# A nanobody interface with a *Clostridium chromiireducens* nucleotidyltransferase

## Target and site

The target is a nucleotidyltransferase from *Clostridium chromiireducens*, possibly represented here by a single domain. The site is a largely helical surface with an adjoining loop, where hydrophobic side chains lie among charged ones. All structures and outcomes below are computed, and none reflects a measured affinity.

Target sequence: MMDKRLSEKLNDFGKALLRLSEAIDESKDNSKSSTLKDGVIQRFEFCYEMCSKLIKYYLENEGIQEAKSPKSTFREGFKIGIIEDGEAWIDMLNDRNLTS

Starting nanobody (VHH): QVQLQESGGGLVQPGGSLRLSCAASGTPFNPLANGWYRQAPGKERELVASIMILNGTIYAESVEGRFTISRDNVKNTLYLQMNSLKPEDTAMYYCRDIMRGSWGQGTQVTVSS

Folding the sequences together gives this model.
């Protein structure tokens, strides 16, 4: 059996990312709403943590036990080539003005 | 700043196939999630397919089994292979760097006898 747990985590993560993208679009259309911005930040944090756990799960299955934190987990993912840009999350924050 | 250029659209008969391409320039695609959306006249733009880290994919129910999203990280290009095309697939197809919120200009796909 293929690793069904990884596939389920990827599907859940993908759906969460799509919801985050929609929230960001709505917030940009209503740029003065602090409620929409707060919602975006909450979804961002949820997606960031999901991604960290997903990568950690993948790394552990590959025998890599270095990850103690989300930031170090992303760094290890970058080193082994499953993430090409370790700053992708920071770039998204800056490009979409999520931290205002 | 990422610039996205779609190609590969056109007129095709029902049951036919097309392959769409989207080249990113300026910067590479954000690796977290990228995808294809489409918009038919009078309808809202909808997700068709997305590809994410670890080659995770999500497809709209209406295209699952017929469309395949893929990417070439060396060429920094996103693909959509569209098989068994139906008139209902007629739409403007847009490439998106999903996490940056960047869109291409679109390429028209028309499925008609």
């Amino acid at each position: 059996m293929m690793d069904k747990r990884l596939s389920e985590k990827l599907n859940d993560f993908g759906k969460a990312l799509l919801r985050l993208s929609e929230a960001i679009d709505e917030s940009k259309d209503n740029s003065k709403s602090s409620t929409l911005k707060d919602g975006v930040i909450q979804r961002f944090e949820f997606c960031y943590e999901m991604c960290s756990k997903l990568i950690k799960y993948y790394l552990e299955n590959e025998g890599i036990q270095e990850a103690k934190s989300p930031k170090s987990t992303f760094r290890e993912g970058f080193k082994i080539g499953i993430i090409e840009d370790g700053e992708a999350w920071i770039d998204m924050l800056n490009d979409r003005n999520l931290t205002s | 700043q990422v610039q996205l250029q779609e190609s590969g659209g056109g007129l095709v008969q029902p049951g036919g196939s097309l392959r769409l391409s989207c080249a990113a320039s300026g910067t590479p695609f954000n690796p977290l999630a990228n995808g294809w959306y489409r918009q038919a006249p009078g309808k809202e733009r909808e997700l068709v397919a997305s590809i994410m880290i670890l080659n995770g994919t999500i497809y709209a129910e209406s295209v699952e089994g017929r469309f395949t999203i893929s990417r070439d990280n060396v060429k920094n290009t996103l693909y959509l292979q569209m098989n068994s095309l139906k008139p209902e697939d007629t739409a403007m197809y847009y490439c998106r760097d999903i996490m940056r919120g960047s869109w291409g200009q679109g390429t028209q796909v028309t499925v008609s006898s």

Numbering is sequential along each chain and follows no antibody scheme. Residues belong to the nanobody unless marked as the target's.

In the starting model, CDR1 lies against target A88 and W89, and CDR2 covers a patch that includes target L10, F13, G14 and Y58. CDR3 meets target L17 and M92 and forms salt bridges with target D25 and D95. Each candidate is made from, and compared with, the parent sequence, meaning the highest-ranked design at that point.

## CDR2 and CDR3 along the target's N-terminal helix

The first candidate combines I58P in CDR2 with R96E in CDR3 and is predicted to be strongly deleterious. In the parent, I58 rests against target G14 and K15, while R96 forms a hydrogen bond with target S21 and a salt bridge with target D25. The candidate cannot be placed reliably on the target. Glutamate would set one negative charge against another, and proline could distort the backbone, but their effects are not separable here.

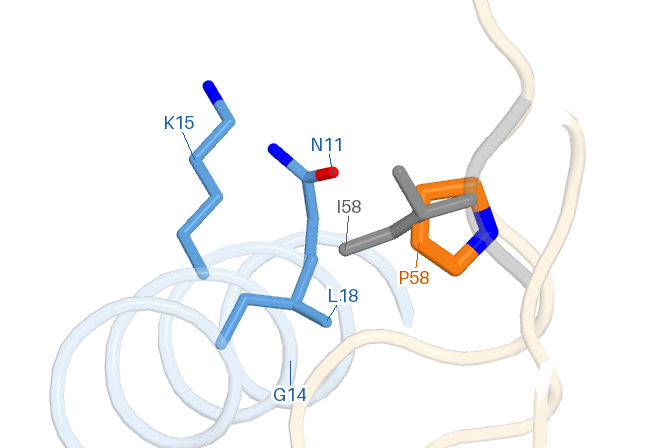
I58P, laid onto the parent's pose near target N11, G14, K15 and L18, with the old side chain in gray, the new one in orange and target residues in blue. Dashes in these pictures mark polar contacts in a single prediction; a bond that most other predictions lack is treated as absent in the text.

M52L, in CDR2, is predicted to be neutral. Methionine touches target L10 and G14, whereas the shorter leucine reaches only G14. The contacts of I53 with target I55 and of framework N73 with target E84 also lapse. Either hydrophobic side chain appears adequate over the target's glycine, and the parent sequence is unchanged.

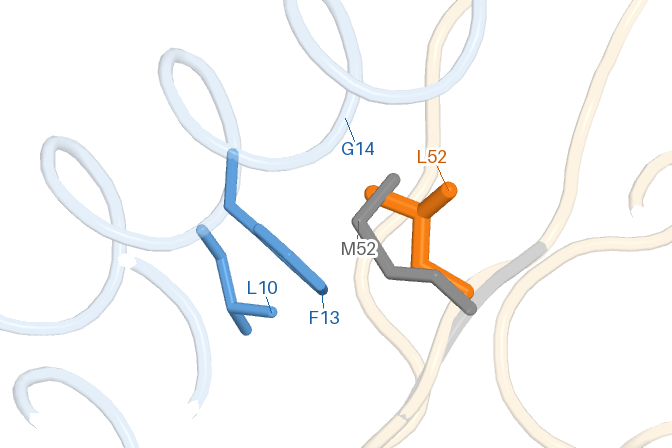
M52L beside target L10, F13 and G14.

Pairing M52L with G101R in CDR3 is predicted to strengthen binding. L52 again touches target G14. G101 has no consistent contact, but arginine lies along target I24 and M92, hydrogen bonds to target S21 and forms a salt bridge with target D25. P31 also gains contact with target I83 and E84, and M99 with target W89. Because M52L alone is neutral, the gain probably comes from G101R. Both mutations enter the parent sequence.

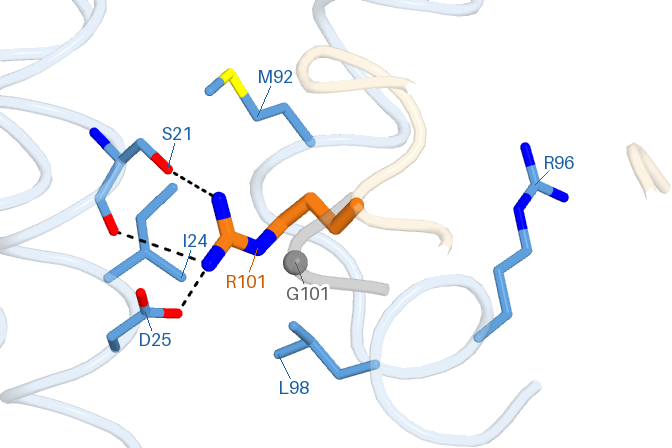
G101R among target S21, I24, D25 and M92.

For R101L, the calculation finds essentially no change. Leucine gives up the arginine's hydrogen bonds and salt bridge but keeps contact with target I24 and M92 and touches target S21 and D95. Nearby, R100 gains a salt bridge with target D91, while R96 loses its hydrogen bond to target S21. Covering this surface may therefore matter more than carrying a charge at position 101, although the new salt bridge could be compensating. The parent keeps R101.

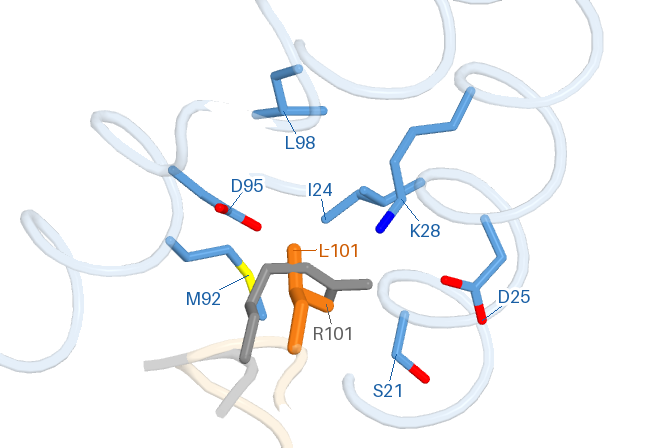
R101L near target S21, I24, M92 and D95.

## CDR1 and the base of CDR3

A candidate carrying P31F in CDR1 and I98H in CDR3 is expected to be a much weaker binder. The parent's P31 sits against target loop residues I83 and E84, and I98 only grazes target L18, S21 and M92. No dependable complex is obtained. Phenylalanine may crowd the loop, or histidine may be too polar for its surroundings; neither mutation is tested alone.

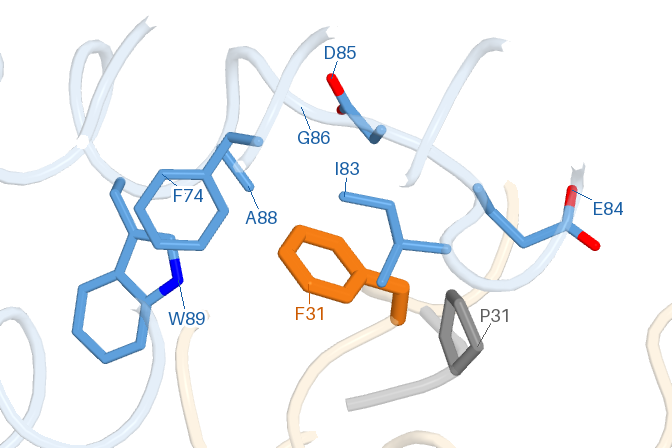
P31F near target I83, E84, A88 and W89.

R96I is strongly disfavored by the calculation. Isoleucine can make neither the hydrogen bond to target S21 nor the salt bridge to target D25, and the binding mode becomes uncertain. This single mutation suggests that the long, positive side chain at position 96 is an anchor, consistent with the result for the candidate containing R96E. R101 also pairs with target D25 but apparently cannot stand in for it.

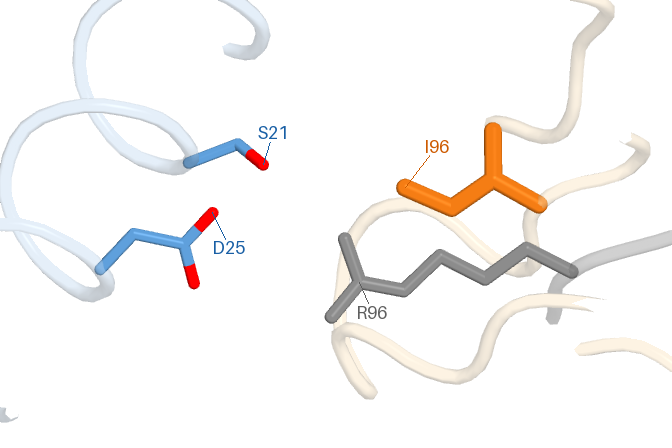
R96I beside target S21 and D25.

The CDR1 mutation N34T is predicted to weaken binding. Neither asparagine nor threonine makes a persistent contact with the target, so the contacts do not explain the result. An indirect effect on loop shape is possible. N34 is retained.

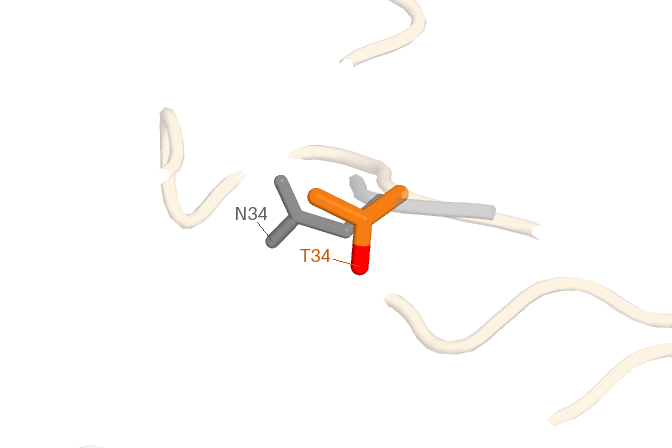
N34T, with no target residue close enough to be drawn.

## CDR2 and the hydrophobic patch

With I53R, the predicted effect is severely deleterious. I53 nestles among target F13, I55 and I83, and the arginine candidate has no well-defined position on the target. A nonpolar pocket of this kind suits a compact aliphatic residue. Arginine is probably too long and would bury a charge without a partner.

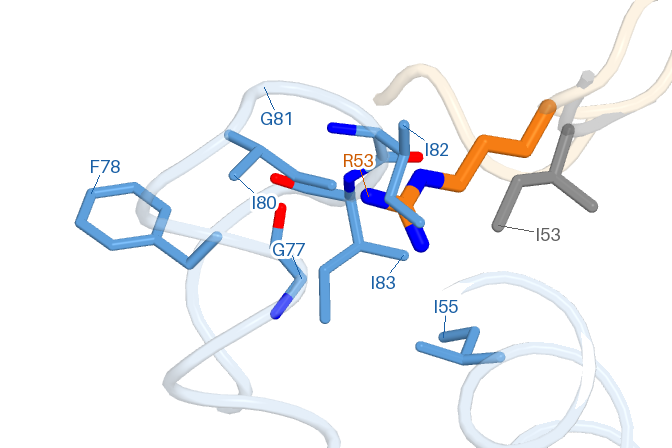
I53R, laid onto the parent's pose near target I55, F78, I82 and I83.

G56Y is predicted to be beneficial. Glycine only brushes target L10, whereas tyrosine spreads across target M2, S7, L10 and N11 and hydrogen bonds to N11. The ring appears to cover previously unused surface, which outweighs the lost contact between I58 and target K15. The parent sequence now includes Y56.

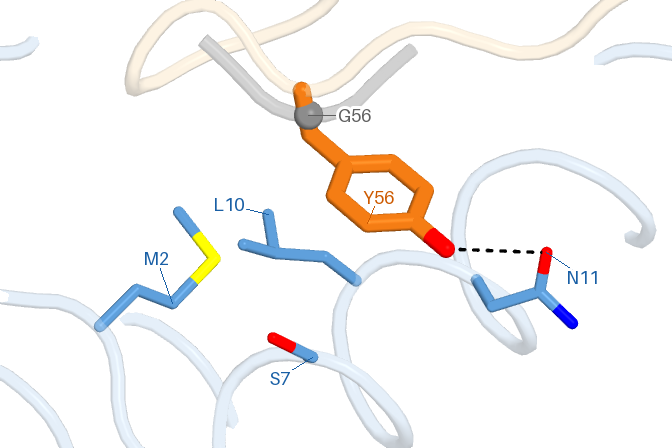
G56Y against target M2, S7, L10 and N11.

## CDR1 and the surface around target W89

Together, the CDR1 mutations P28N and L32Y are favored by the calculation. Position 28 has no stable target contact before or after. L32 touches only target W89, while Y32 contacts target C51, I83, E84, A88 and W89 and hydrogen bonds to E84 and W89. Tyrosine suits such a mixed pocket because it offers both a nonpolar ring and a polar hydroxyl.

Elsewhere, I98 gains contact with target L18 and R101 hydrogen bonds to the backbone of target M92. Some CDR2 interactions disappear, including the hydrogen bond from Y56 to target N11. The contacts point toward Y32, but a contribution from N28 cannot be excluded. Both mutations are carried forward.

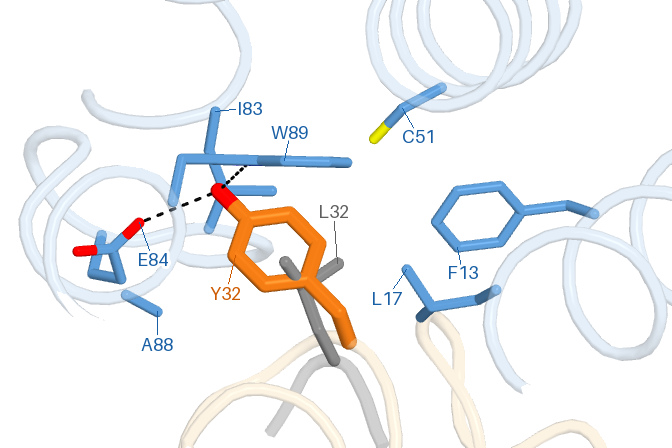
L32Y among target C51, I83, E84, A88 and W89.

The combination of Y32G with the CDR2 mutation L54N is predicted to weaken binding sharply. Glycine removes the ring and hydroxyl that occupy the pocket beside target W89. Asparagine puts a polar amide where leucine meets target L6, Y58 and I82. The modelled complex is unreliable, and either loss of packing could be responsible.

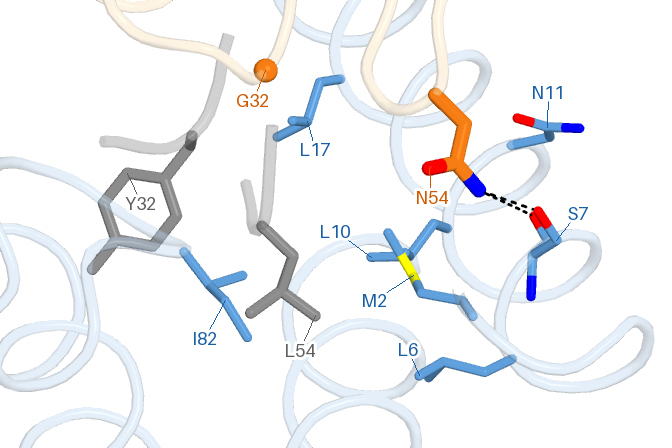
Y32G and L54N, with target L6, L10, L17 and I82 among the residues shown.

## CDR2 and the neighboring loops

Y56K in CDR2 with M99F in CDR3 gives a candidate expected to be a far weaker binder. In the parent, Y56 covers target M2, S7, L10 and N11, and M99 fits among target L17, A88, W89 and M92. The candidate yields no trustworthy arrangement. Lysine lacks the flat face of tyrosine, and a rigid phenyl ring may not fit where flexible methionine does, but the share of each is unknown.

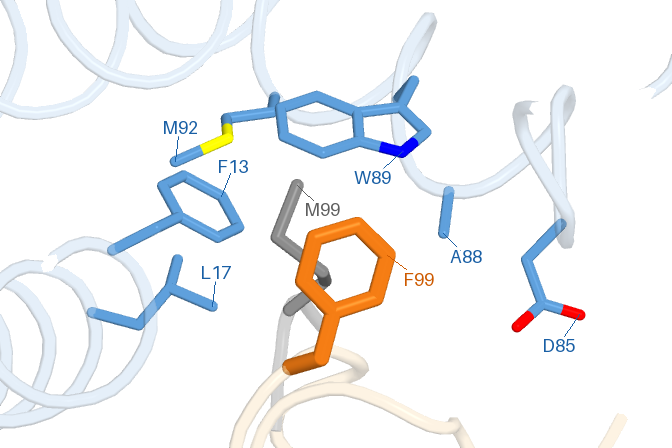
M99F near target L17, A88, W89 and M92.

The calculation heavily disfavors L52G. Leucine's only regular partner is target G14, yet without it the nanobody has no clear binding mode. Since methionine and leucine perform alike, the position seems to need hydrophobic bulk over a glycine that supplies none. A glycine here may also make CDR2 too flexible.

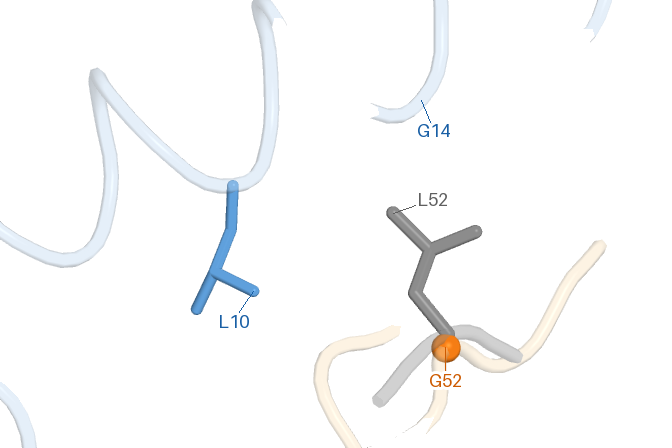
L52G, laid onto the parent's pose beside target L10 and G14.

Y56H with S102K in CDR3 is predicted to be markedly deleterious. Histidine touches target S7 and L10 and hydrogen bonds to target N11, but covers less than tyrosine and no longer reaches target M2. S102 is only marginally in contact with target N97, and lysine finds no regular partner. P31 and Y32 also lose their interactions with target E84. Neither mutation can be singled out, but regaining the hydrogen bond is not enough to offset the losses.

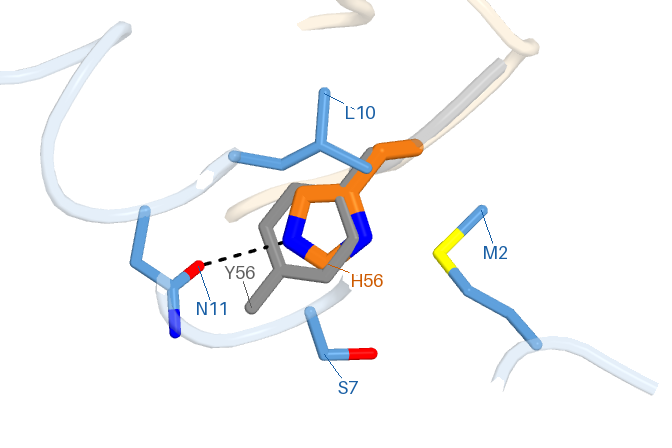
Y56H near target M2, S7, L10 and N11.

The CDR3 pair R96N and R100Q is predicted to weaken binding greatly. The parent's arginines form salt bridges with target D25 and D91, respectively, and neither neutral amide keeps a lasting contact. The nanobody shifts: I53 gains contact with target L10 and L54, while Y32 trades target E84 for a hydrogen bond to the backbone of target D85. Given the R96I result, losing R96 might suffice, so the importance of R100 remains unresolved.

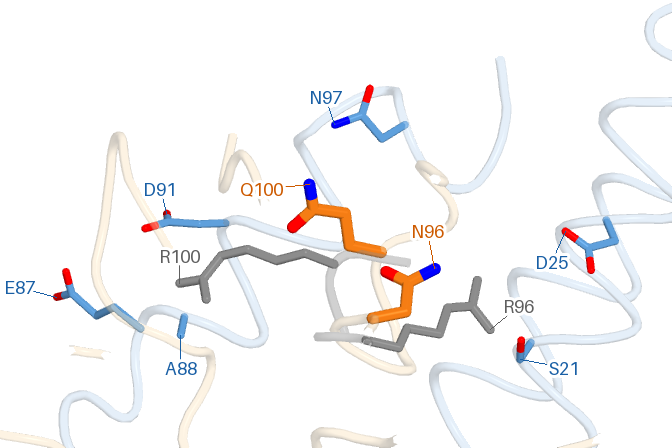
R96N and R100Q, with target S21, D25, A88 and D91 among the residues shown.

A candidate with P31L in CDR1 and L52K in CDR2 is strongly disfavored by the calculation. The parent's contacts at these positions are with target I83 and E84 and with target G14, respectively, and the candidate cannot be positioned with confidence. Lysine would bring a charge to a spot where hydrophobic residues serve, and leucine would remove proline's backbone constraint. Either could account for the result.

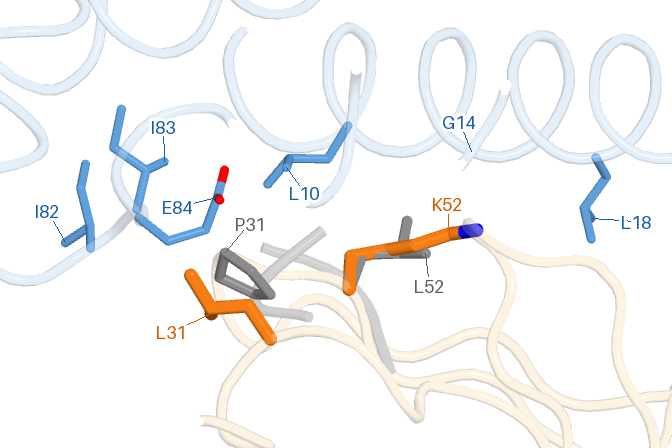
P31L and L52K, laid onto the parent's pose near target L10, G14, I83 and E84.

## The resulting interface

The best design overall carries P28N, L32Y, M52L, G56Y and G101R. It is predicted to be a much stronger binder than the starting nanobody, and its interface is modelled with confidence.

Final sequence: QVQLQESGGGLVQPGGSLRLSCAASGTNFNPYANGWYRQAPGKERELVASILILNYTIYAESVEGRFTISRDNVKNTLYLQMNSLKPEDTAMYYCRDIMRRSWGQGTQVTVSS

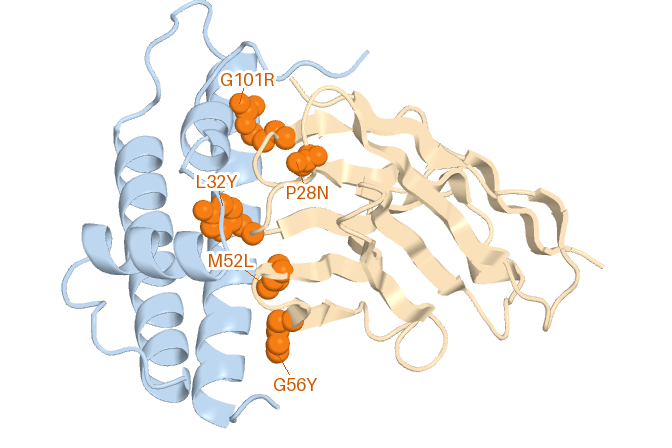
The whole final complex, with the target in pale blue, the nanobody in pale orange and the side chains that differ from the start as orange spheres.

## What the target wants from a binder

The predictions favor a hydrophobic CDR2: leucine or methionine at 52 over target G14, isoleucine at 53 among target F13, I55 and I83, and tyrosine at 56 across target M2, S7, L10 and N11. In CDR3, they favor arginine at 96 opposite target D25. Position 101 benefits from a side chain that reaches target I24 and M92, with arginine and leucine performing alike.

Y32, packed and hydrogen bonded beside target E84 and W89, comes from a favored pair of mutations. P31, L54, I98 and M99 supply further packing, and R100 pairs with target D91. These positions are changed only in combinations, so their individual requirements are less certain.

The calculations argue against placing a charge in the pocket at 53, removing the side chain at 52, or giving up the arginine at 96. They also favor keeping N34, even though it makes no lasting contact with the target.